Engineer: The target is a DUF4351 domain-containing protein from Clostridium: MKQKVRKETEKETRKQERENIRLKDIERVKNLLTKKFGVLNNGYNKKIEGLDSDTLNLIIDDILDVENIKDLEKYFL

The starting nanobody is: QVQLVESGGGLAKPGGSLRLSCVATGTTFNIPIMGWYRQAPGKDRELVAEIRSTGRTNYADSVKGRFTISRDDAKNAVYLQMSDLKSEDTAVYYCNIRELSRSGGRVGPEEYWGQGTRVTVSS

Here is the predicted structure of the unmutated complex.
């Protein structure tokens, strides 16, 4: 197998793995927020989907300290 | 350009106190995590304390009950009140922030470090 083809396949696999993790983190955030605040409007759903995994995990870490969903606006830029 | 300016280091005696300050400039003001790390000669850099924008704190076991971290979001500043100082607290103390920014269509954190402020505790 050519070295270039193998490296390109490995790069694409790592990209897909990172995206799969991010999609799972999105689901976790949405589930936690729905349990705490009820059904999320489309504006929040779209904003959450724009976050990387590190930011999603910051929200998960902070969610117990959040009293109002508006307090999460700082994560959305 | 994000810049972090530390101050407040210096010489203290055992049992003494110092207050470190760090001010971030050139930021978008979305800083979910601010903190202090330290590095003693010949050792790895270690977490001392961090504070979330929610006010939640995390401390290294070695400083719990002696050090207090706080932040002032109006000034983009983070502080470390150090009390009951010990010789093992001698190190260069570094301010650290994680600021949110957009890159590649996604919002994520970017890490910045200060230049460090020296704290020396000796009798």
């Amino acid at each position: 197998m050519k070295q270039k083809v193998r490296k390109e396949t490995e790069k694409e696999t790592r990209k897909q793995e990172r995206e799969n993790i991010r999609l799972k983190d999105i689901e976790r955030v949405k589930n936690l927020l729905t349990k705490k605040f009820g059904v999320l409007n489309n504006g929040y759903n779209k904003k959450i989907e724009g976050l990387d995994s590190d930011t999603l995990n910051l929200i998960i870490d902070d969610i117990l300290d959040v009293e109002n969903i508006k307090d999460l606006e700082k994560y959305f830029l | 350009q994000v810049q972090l300016v530390e101050s407040g280091g210096g010489l203290a005696k055992p049992g003494g106190s110092l207050r470190l300050s760090c001010v971030a400039t050139g930021t978008t003001f979305n800083i979910p995590i601010m903190g202090w790390y330290r590095q003693a000669p010949g050792k790895d850099r270690e977490l001392v304390a961090e504070i979330r924008s929610t006010g939640r704190t995390n401390y290294a076991d070695s400083v719990k009950g002696r050090f207090t971290i706080s932040r002032d979001d109006a000034k983009n500043a983070v502080y470390l009140q150090m009390s009951d100082l010990k010789s093992e607290d001698t190190a260069v103390y570094y301010c650290n922030i994680r600021e949110l920014s957009r890159s590649g269509g996604r919002v994520g954190p970017e890490e910045y470090w200060g230049q460090g402020t020296r704290v020396t505790v000796s009798s």

Where does it sit?

Analyst: On a mostly helical surface, including the target's acidic Asp61, Asp62 and Asp65, hydrophobic Leu58, the stretch from Gly50 to Thr55, and the chain's end around Lys74 and Leu77. Numbering is sequential along each chain, not by an antibody scheme. All structures and binding effects here come from computation rather than measurement.

Engineer: What about Arg56Asn in the nanobody's CDR2?

Analyst: Arg56 forms a salt bridge with the target's Asp62 and a hydrogen bond to its Asp61 backbone. The predicted effect is negative, with no reliable pose. Short, neutral asparagine probably cannot replace that charge pairing.

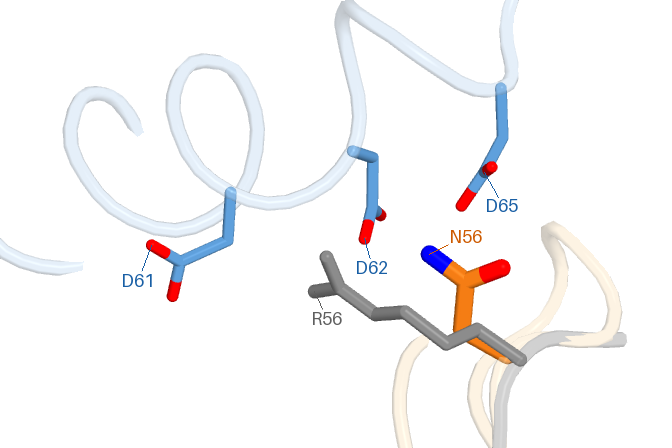
Arg56Asn overlaid on the earlier pose, with the old side chain gray, the new one orange, and target Asp61, Asp62 and Asp65 blue. In every panel, a dashed line is a polar contact in that particular model; the text follows the consensus of the predictions, so the two can differ.

Engineer: And Ser53Pro, also in CDR2?

Analyst: Ser53 hydrogen-bonds to the target's Lys74 and rests against it. The predicted effect is negative here too, and the placement is uncertain. Proline's ring may distort the loop.

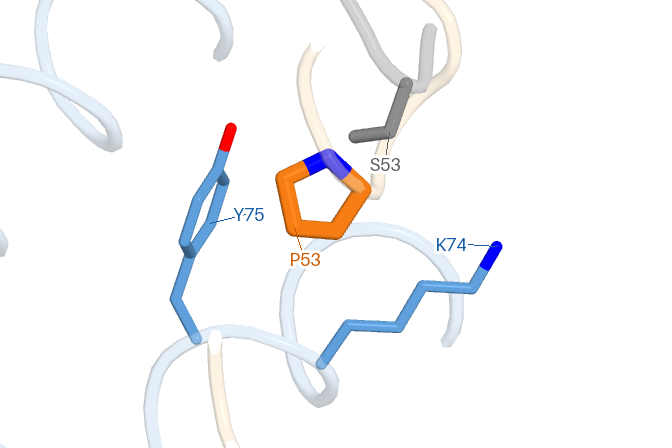
Ser53Pro beside target Lys74 and Tyr75.

Engineer: What does Pro109Lys do in CDR3?

Analyst: Pro109 lies against the target's Asp54. The change has a negative predicted effect and leaves no dependable pose. Lysine might complement that acid, but proline's rigidity may matter more.

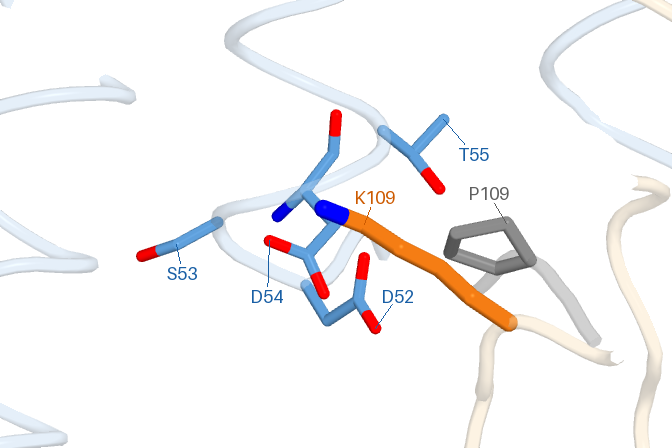
Pro109Lys overlaid on the earlier pose, near target Asp54 and Thr55.

Engineer: How about Ser53Gly, Arg106His, Gly108Arg and Pro109Val together?

Analyst: Ser53 meets the target's Lys74, and Pro109 its Asp54. Arg106 pairs with target Glu19 while lying against like-charged Arg22, and Gly108 grazes target Asp52 and Thr55. The combined predicted effect is negative. No clear pose emerges, and no single change can be blamed. The starting design remains the best design so far.

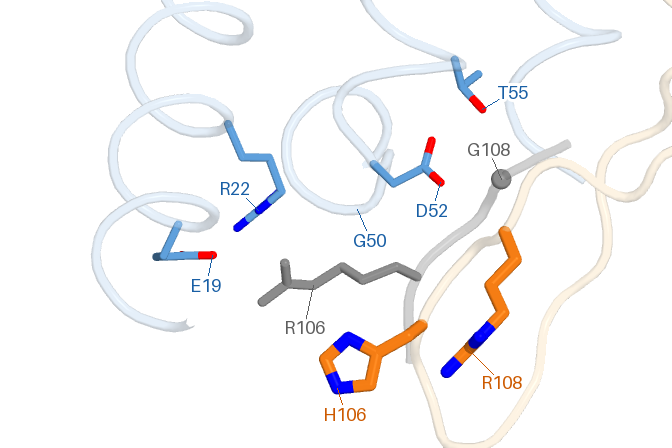
Arg106His and Gly108Arg overlaid on the earlier pose, near target Glu19, Arg22 and Asp52.

Engineer: And Gly108His alone?

Analyst: This CDR3 glycine only skims the target's Asp52 and Thr55. The predicted effect is positive, making this the best design so far. His108 settles against target Asp52, although the nanobody's Leu100 loses contact with target Thr55. A side chain here probably adds contact that glycine cannot offer.

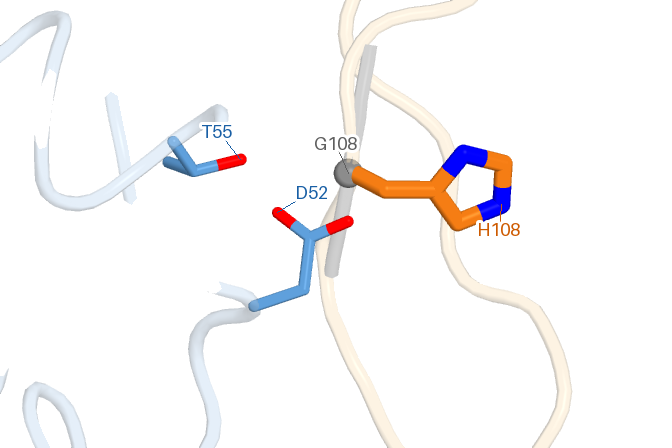
Gly108His beside target Asp52 and Thr55.

Engineer: From there, what about Arg52Lys, Arg56Val, Arg106Asp and His108Tyr?

Analyst: Arg52 forms salt bridges with the target's Asp61 and Asp62, Arg56 with its Asp62 and Asp65, and Arg106 with its Glu19. His108 touches target Asp52. This mutant's predicted effect is strongly negative, without a trustworthy pose. Removing and reversing positive charge opposite acids is a plausible cause, though the changes cannot be separated.

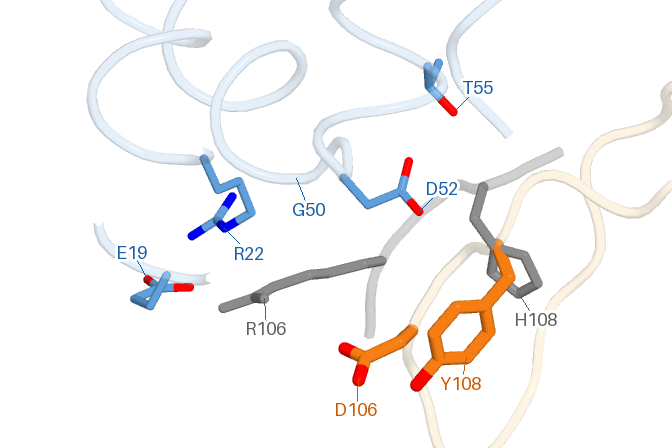
Arg106Asp and His108Tyr overlaid on the earlier pose, near target Glu19, Arg22 and Asp52.

Engineer: What happens with Asn30Gln, Thr54Asp, Arg56Tyr and Leu100Ile?

Analyst: Asn30 touches the target's Leu77, and Leu100 its Tyr75 and Leu77. Thr54 rests on target Asp62 and Asp65, hydrogen-bonding to the latter, and Arg56 pairs with both. The predicted effect is large and negative, and the pose is unresolved. Adding an acid while removing an arginine may cause repulsion at this acidic patch.

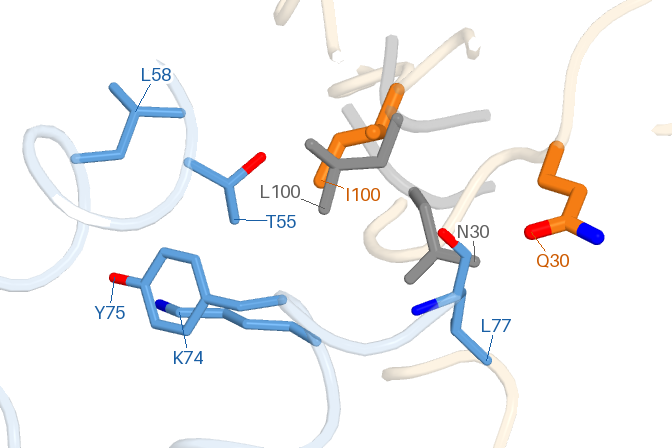
Leu100Ile and Asn30Gln near target Lys74, Tyr75 and Leu77.

Engineer: And Arg52Leu, Thr54Val, Arg56Tyr and Arg106Lys?

Analyst: The CDR2 residues all engage the acidic patch around the target's Asp62, while Arg106 reaches its Glu19. Again the predicted effect is strongly negative, with no reliable placement. Losing both CDR2 arginines is a likely explanation, but this says little about each change individually.

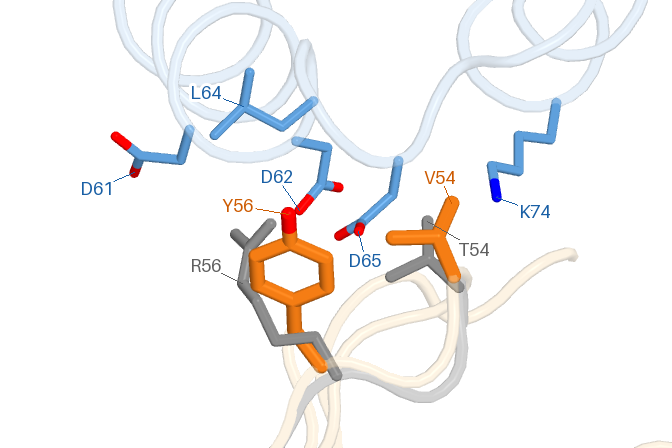
Thr54Val and Arg56Tyr overlaid on the earlier pose, near target Asp61, Asp62 and Asp65.

Engineer: What about Asn30Lys in CDR1?

Analyst: Asn30 sits against the target's Leu77. This one change has a large negative predicted effect, and no convincing pose remains. A long, positive side chain may fit poorly near the target's Lys74.

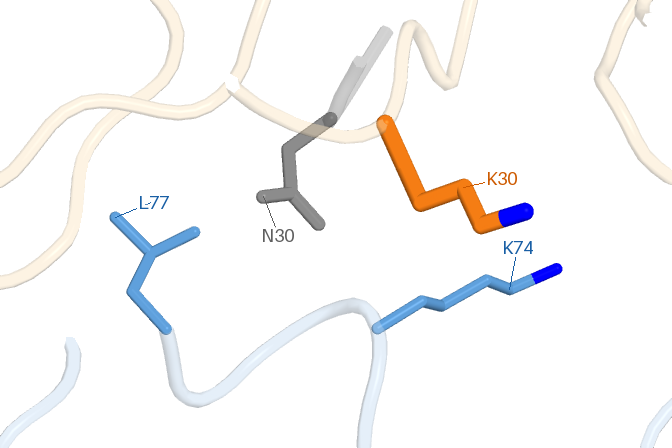
Asn30Lys near target Lys74 and Leu77.

Engineer: How does Thr54Leu fare?

Analyst: Thr54 contacts the target's Asp62 and hydrogen-bonds to its Asp65. The predicted effect comes out positive, so this becomes the best design so far. Leu54 lies against target Asp65, Val66, Asp71 and Lys74. The nanobody's Asn30 gains a hydrogen bond to the target's Phe76 backbone, while its Ser53 trades the hydrogen bond to target Lys74 for packing. Nonpolar contact seems to outweigh the lost hydrogen bonds.

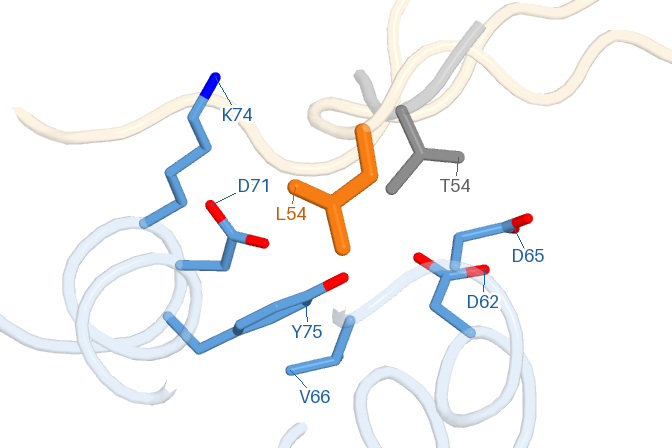
Thr54Leu among target Asp65, Val66, Asp71 and Lys74.

Engineer: And Val107Leu in CDR3?

Analyst: Val107's backbone hydrogen-bonds to the target's Gly50, Asp52 and Thr55, and the residue nestles against target Leu51 and Leu77. The predicted effect is sharply negative, leaving the pose in doubt. Longer leucine may crowd this spot and pull the backbones out of alignment.

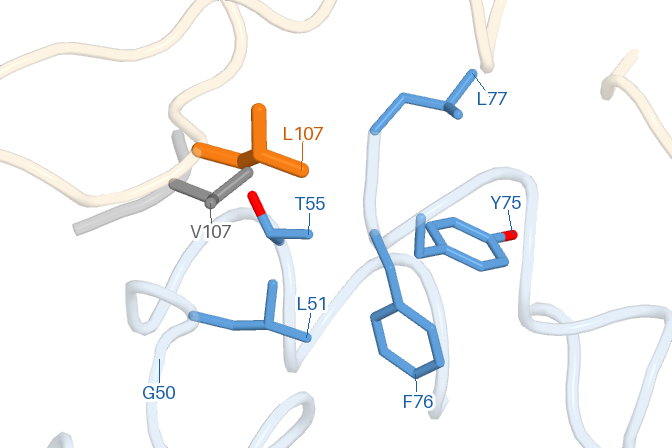
Val107Leu near target Gly50, Leu51, Thr55 and Leu77.

Engineer: What does Ser103Arg do?

Analyst: Ser103, in CDR3, has no consistent contact with the target. The predicted effect is about neutral, and the change is not kept. Arginine finds no lasting partner either, suggesting that extra charge needs something within reach.

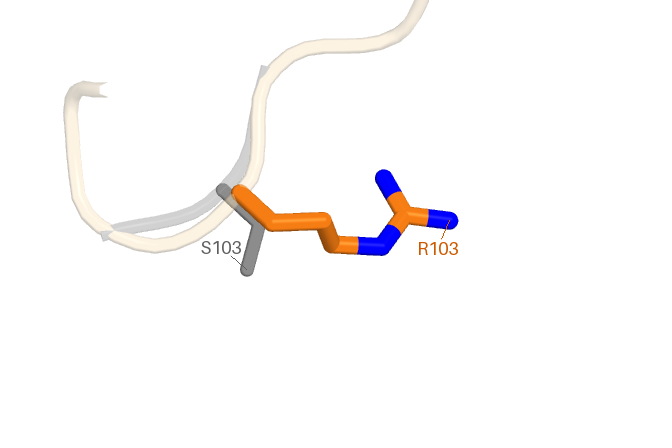
Ser103Arg, with no target residue close enough to draw.

Engineer: What about Ile33Tyr, Leu100His, Gly105Thr and Pro109Asn?

Analyst: Ile33 touches the target's Leu58, and Leu100 its Tyr75, Phe76 and Leu77. Gly105 brushes target Gly50, and Pro109 covers target Asp54, Thr55 and Leu58. Together they have a strongly negative predicted effect, with no settled pose. More polar side chains probably disrupt the hydrophobic packing, though none is isolated.

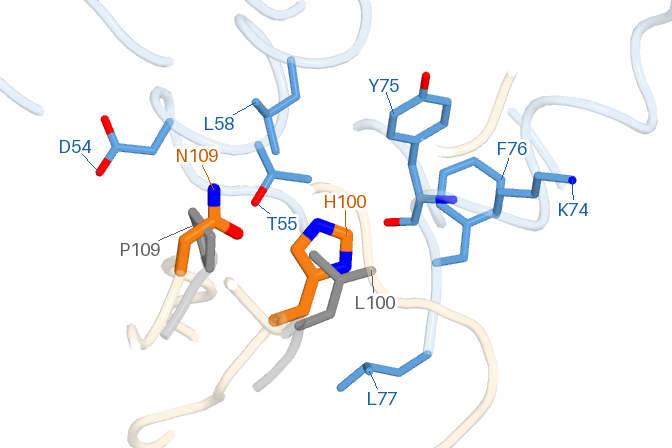
Leu100His and Pro109Asn overlaid on the earlier pose, near target Asp54, Leu58 and Tyr75.

Engineer: And Phe29His, Leu54Val, Ser101Thr and His108Ala?

Analyst: Phe29 and Ser101 only graze the target's Leu77. Leu54 rests on target Asp65, Val66, Asp71 and Lys74, and His108 on target Asp52. The predicted effect is positive, and all four carry forward into the best design so far. Val54 contacts target Asp62 and Asp65, Ala108 still meets target Asp52, His29 has no stable contact, and Thr101 stays marginal. The nanobody's Leu100 regains target Thr55 and its Arg106 reaches target Asp52, while its Ser53 slips away from target Lys74. Smaller side chains may let the loops seat better, but no change earns individual credit.

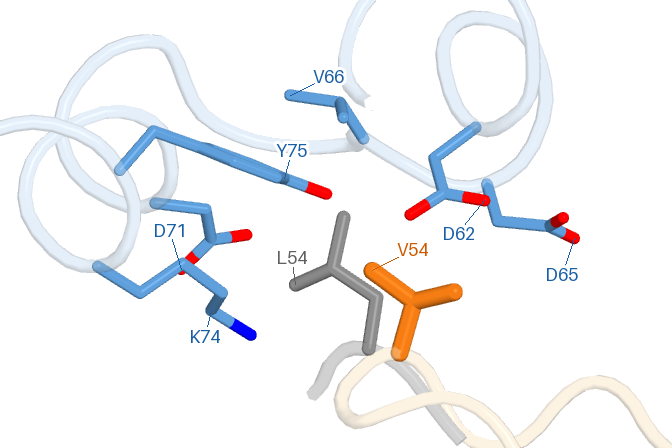
Leu54Val near target Asp62, Asp65 and Val66.

Engineer: How about Pro32Leu in CDR1?

Analyst: Pro32 packs against the target's Leu58. For this mutant the predicted effect is negative, so it is dropped. Leu32 touches target Lys74 and Tyr75 instead, and the nanobody's Asn30 loses target Leu77. The new contacts apparently do not repay the loss of proline's fit.

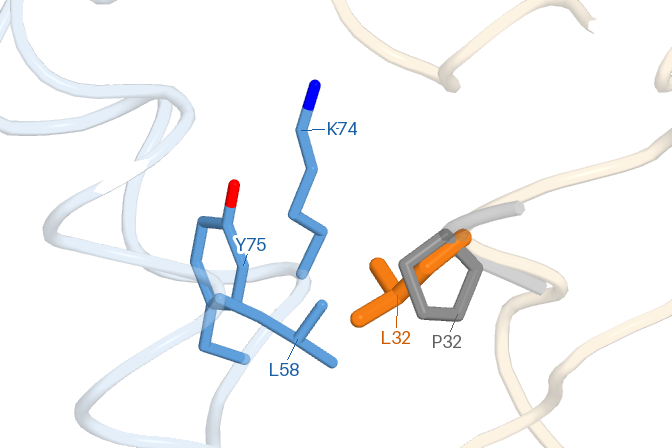
Pro32Leu near target Leu58, Lys74 and Tyr75.

Engineer: And Ser53Ala?

Analyst: Ser53 now makes only glancing contact with the target's Lys74. The predicted effect is positive, and the change stays. Ala53 packs against that lysine. The nanobody's Asn30 leaves target Leu77 to touch target Lys74 and hydrogen-bond to the target's Glu73 backbone. Its His29 picks up target Leu77, while its Leu100 loses target Thr55. A methyl group probably suits the lysine's hydrocarbon stem without proline's backbone constraint.

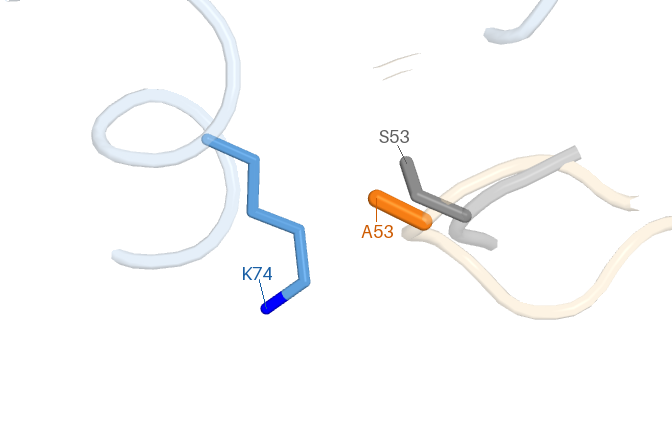
Ser53Ala beside target Lys74.

Engineer: Which design is best overall?

Analyst: That mutant, which differs from the start by Phe29His, Ser53Ala, Thr54Val, Ser101Thr and Gly108Ala. It is predicted to be far better, with a confidently modelled interface. Its sequence is: QVQLVESGGGLAKPGGSLRLSCVATGTTHNIPIMGWYRQAPGKDRELVAEIRAVGRTNYADSVKGRFTISRDDAKNAVYLQMSDLKSEDTAVYYCNIRELTRSGGRVAPEEYWGQGTRVTVSS

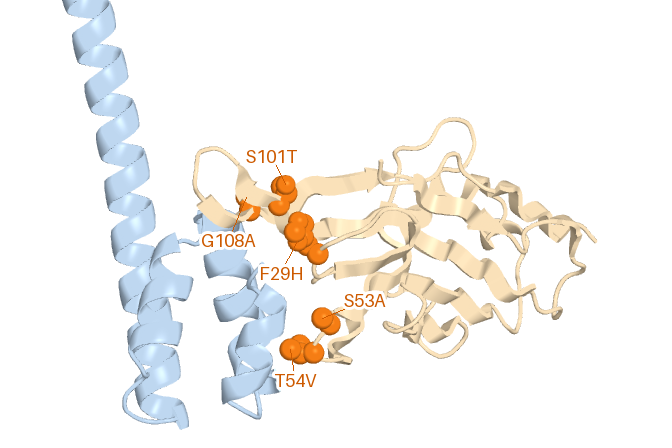
The final complex, with the target pale blue, the nanobody pale orange, and side chains differing from the start as orange spheres.

Engineer: So what does this target want from a binder?

Analyst: The predictions favor arginines at nanobody positions 52 and 56, facing the target's Asp62 and its acidic neighbors, and at 106, facing its Glu19. Only Arg56 is changed in isolation, so the evidence is firmest there. They also favor alanine at 53 against target Lys74, valine or leucine at 54, and alanine or histidine at 108 against target Asp52.

Val107 appears to anchor CDR3 through backbone hydrogen bonds and a close hydrophobic fit. Pro32 and Ile33 cover target Leu58, Leu100 covers target Tyr75 and Phe76, Pro109 rests on target Asp54 and Thr55, and Asn30 bonds to the backbone near the target's end.

The predictions argue against stripping positive charge from CDR2, placing lysine at 30 or proline at 53, replacing the prolines at 32 and 109, or enlarging Val107 even to leucine.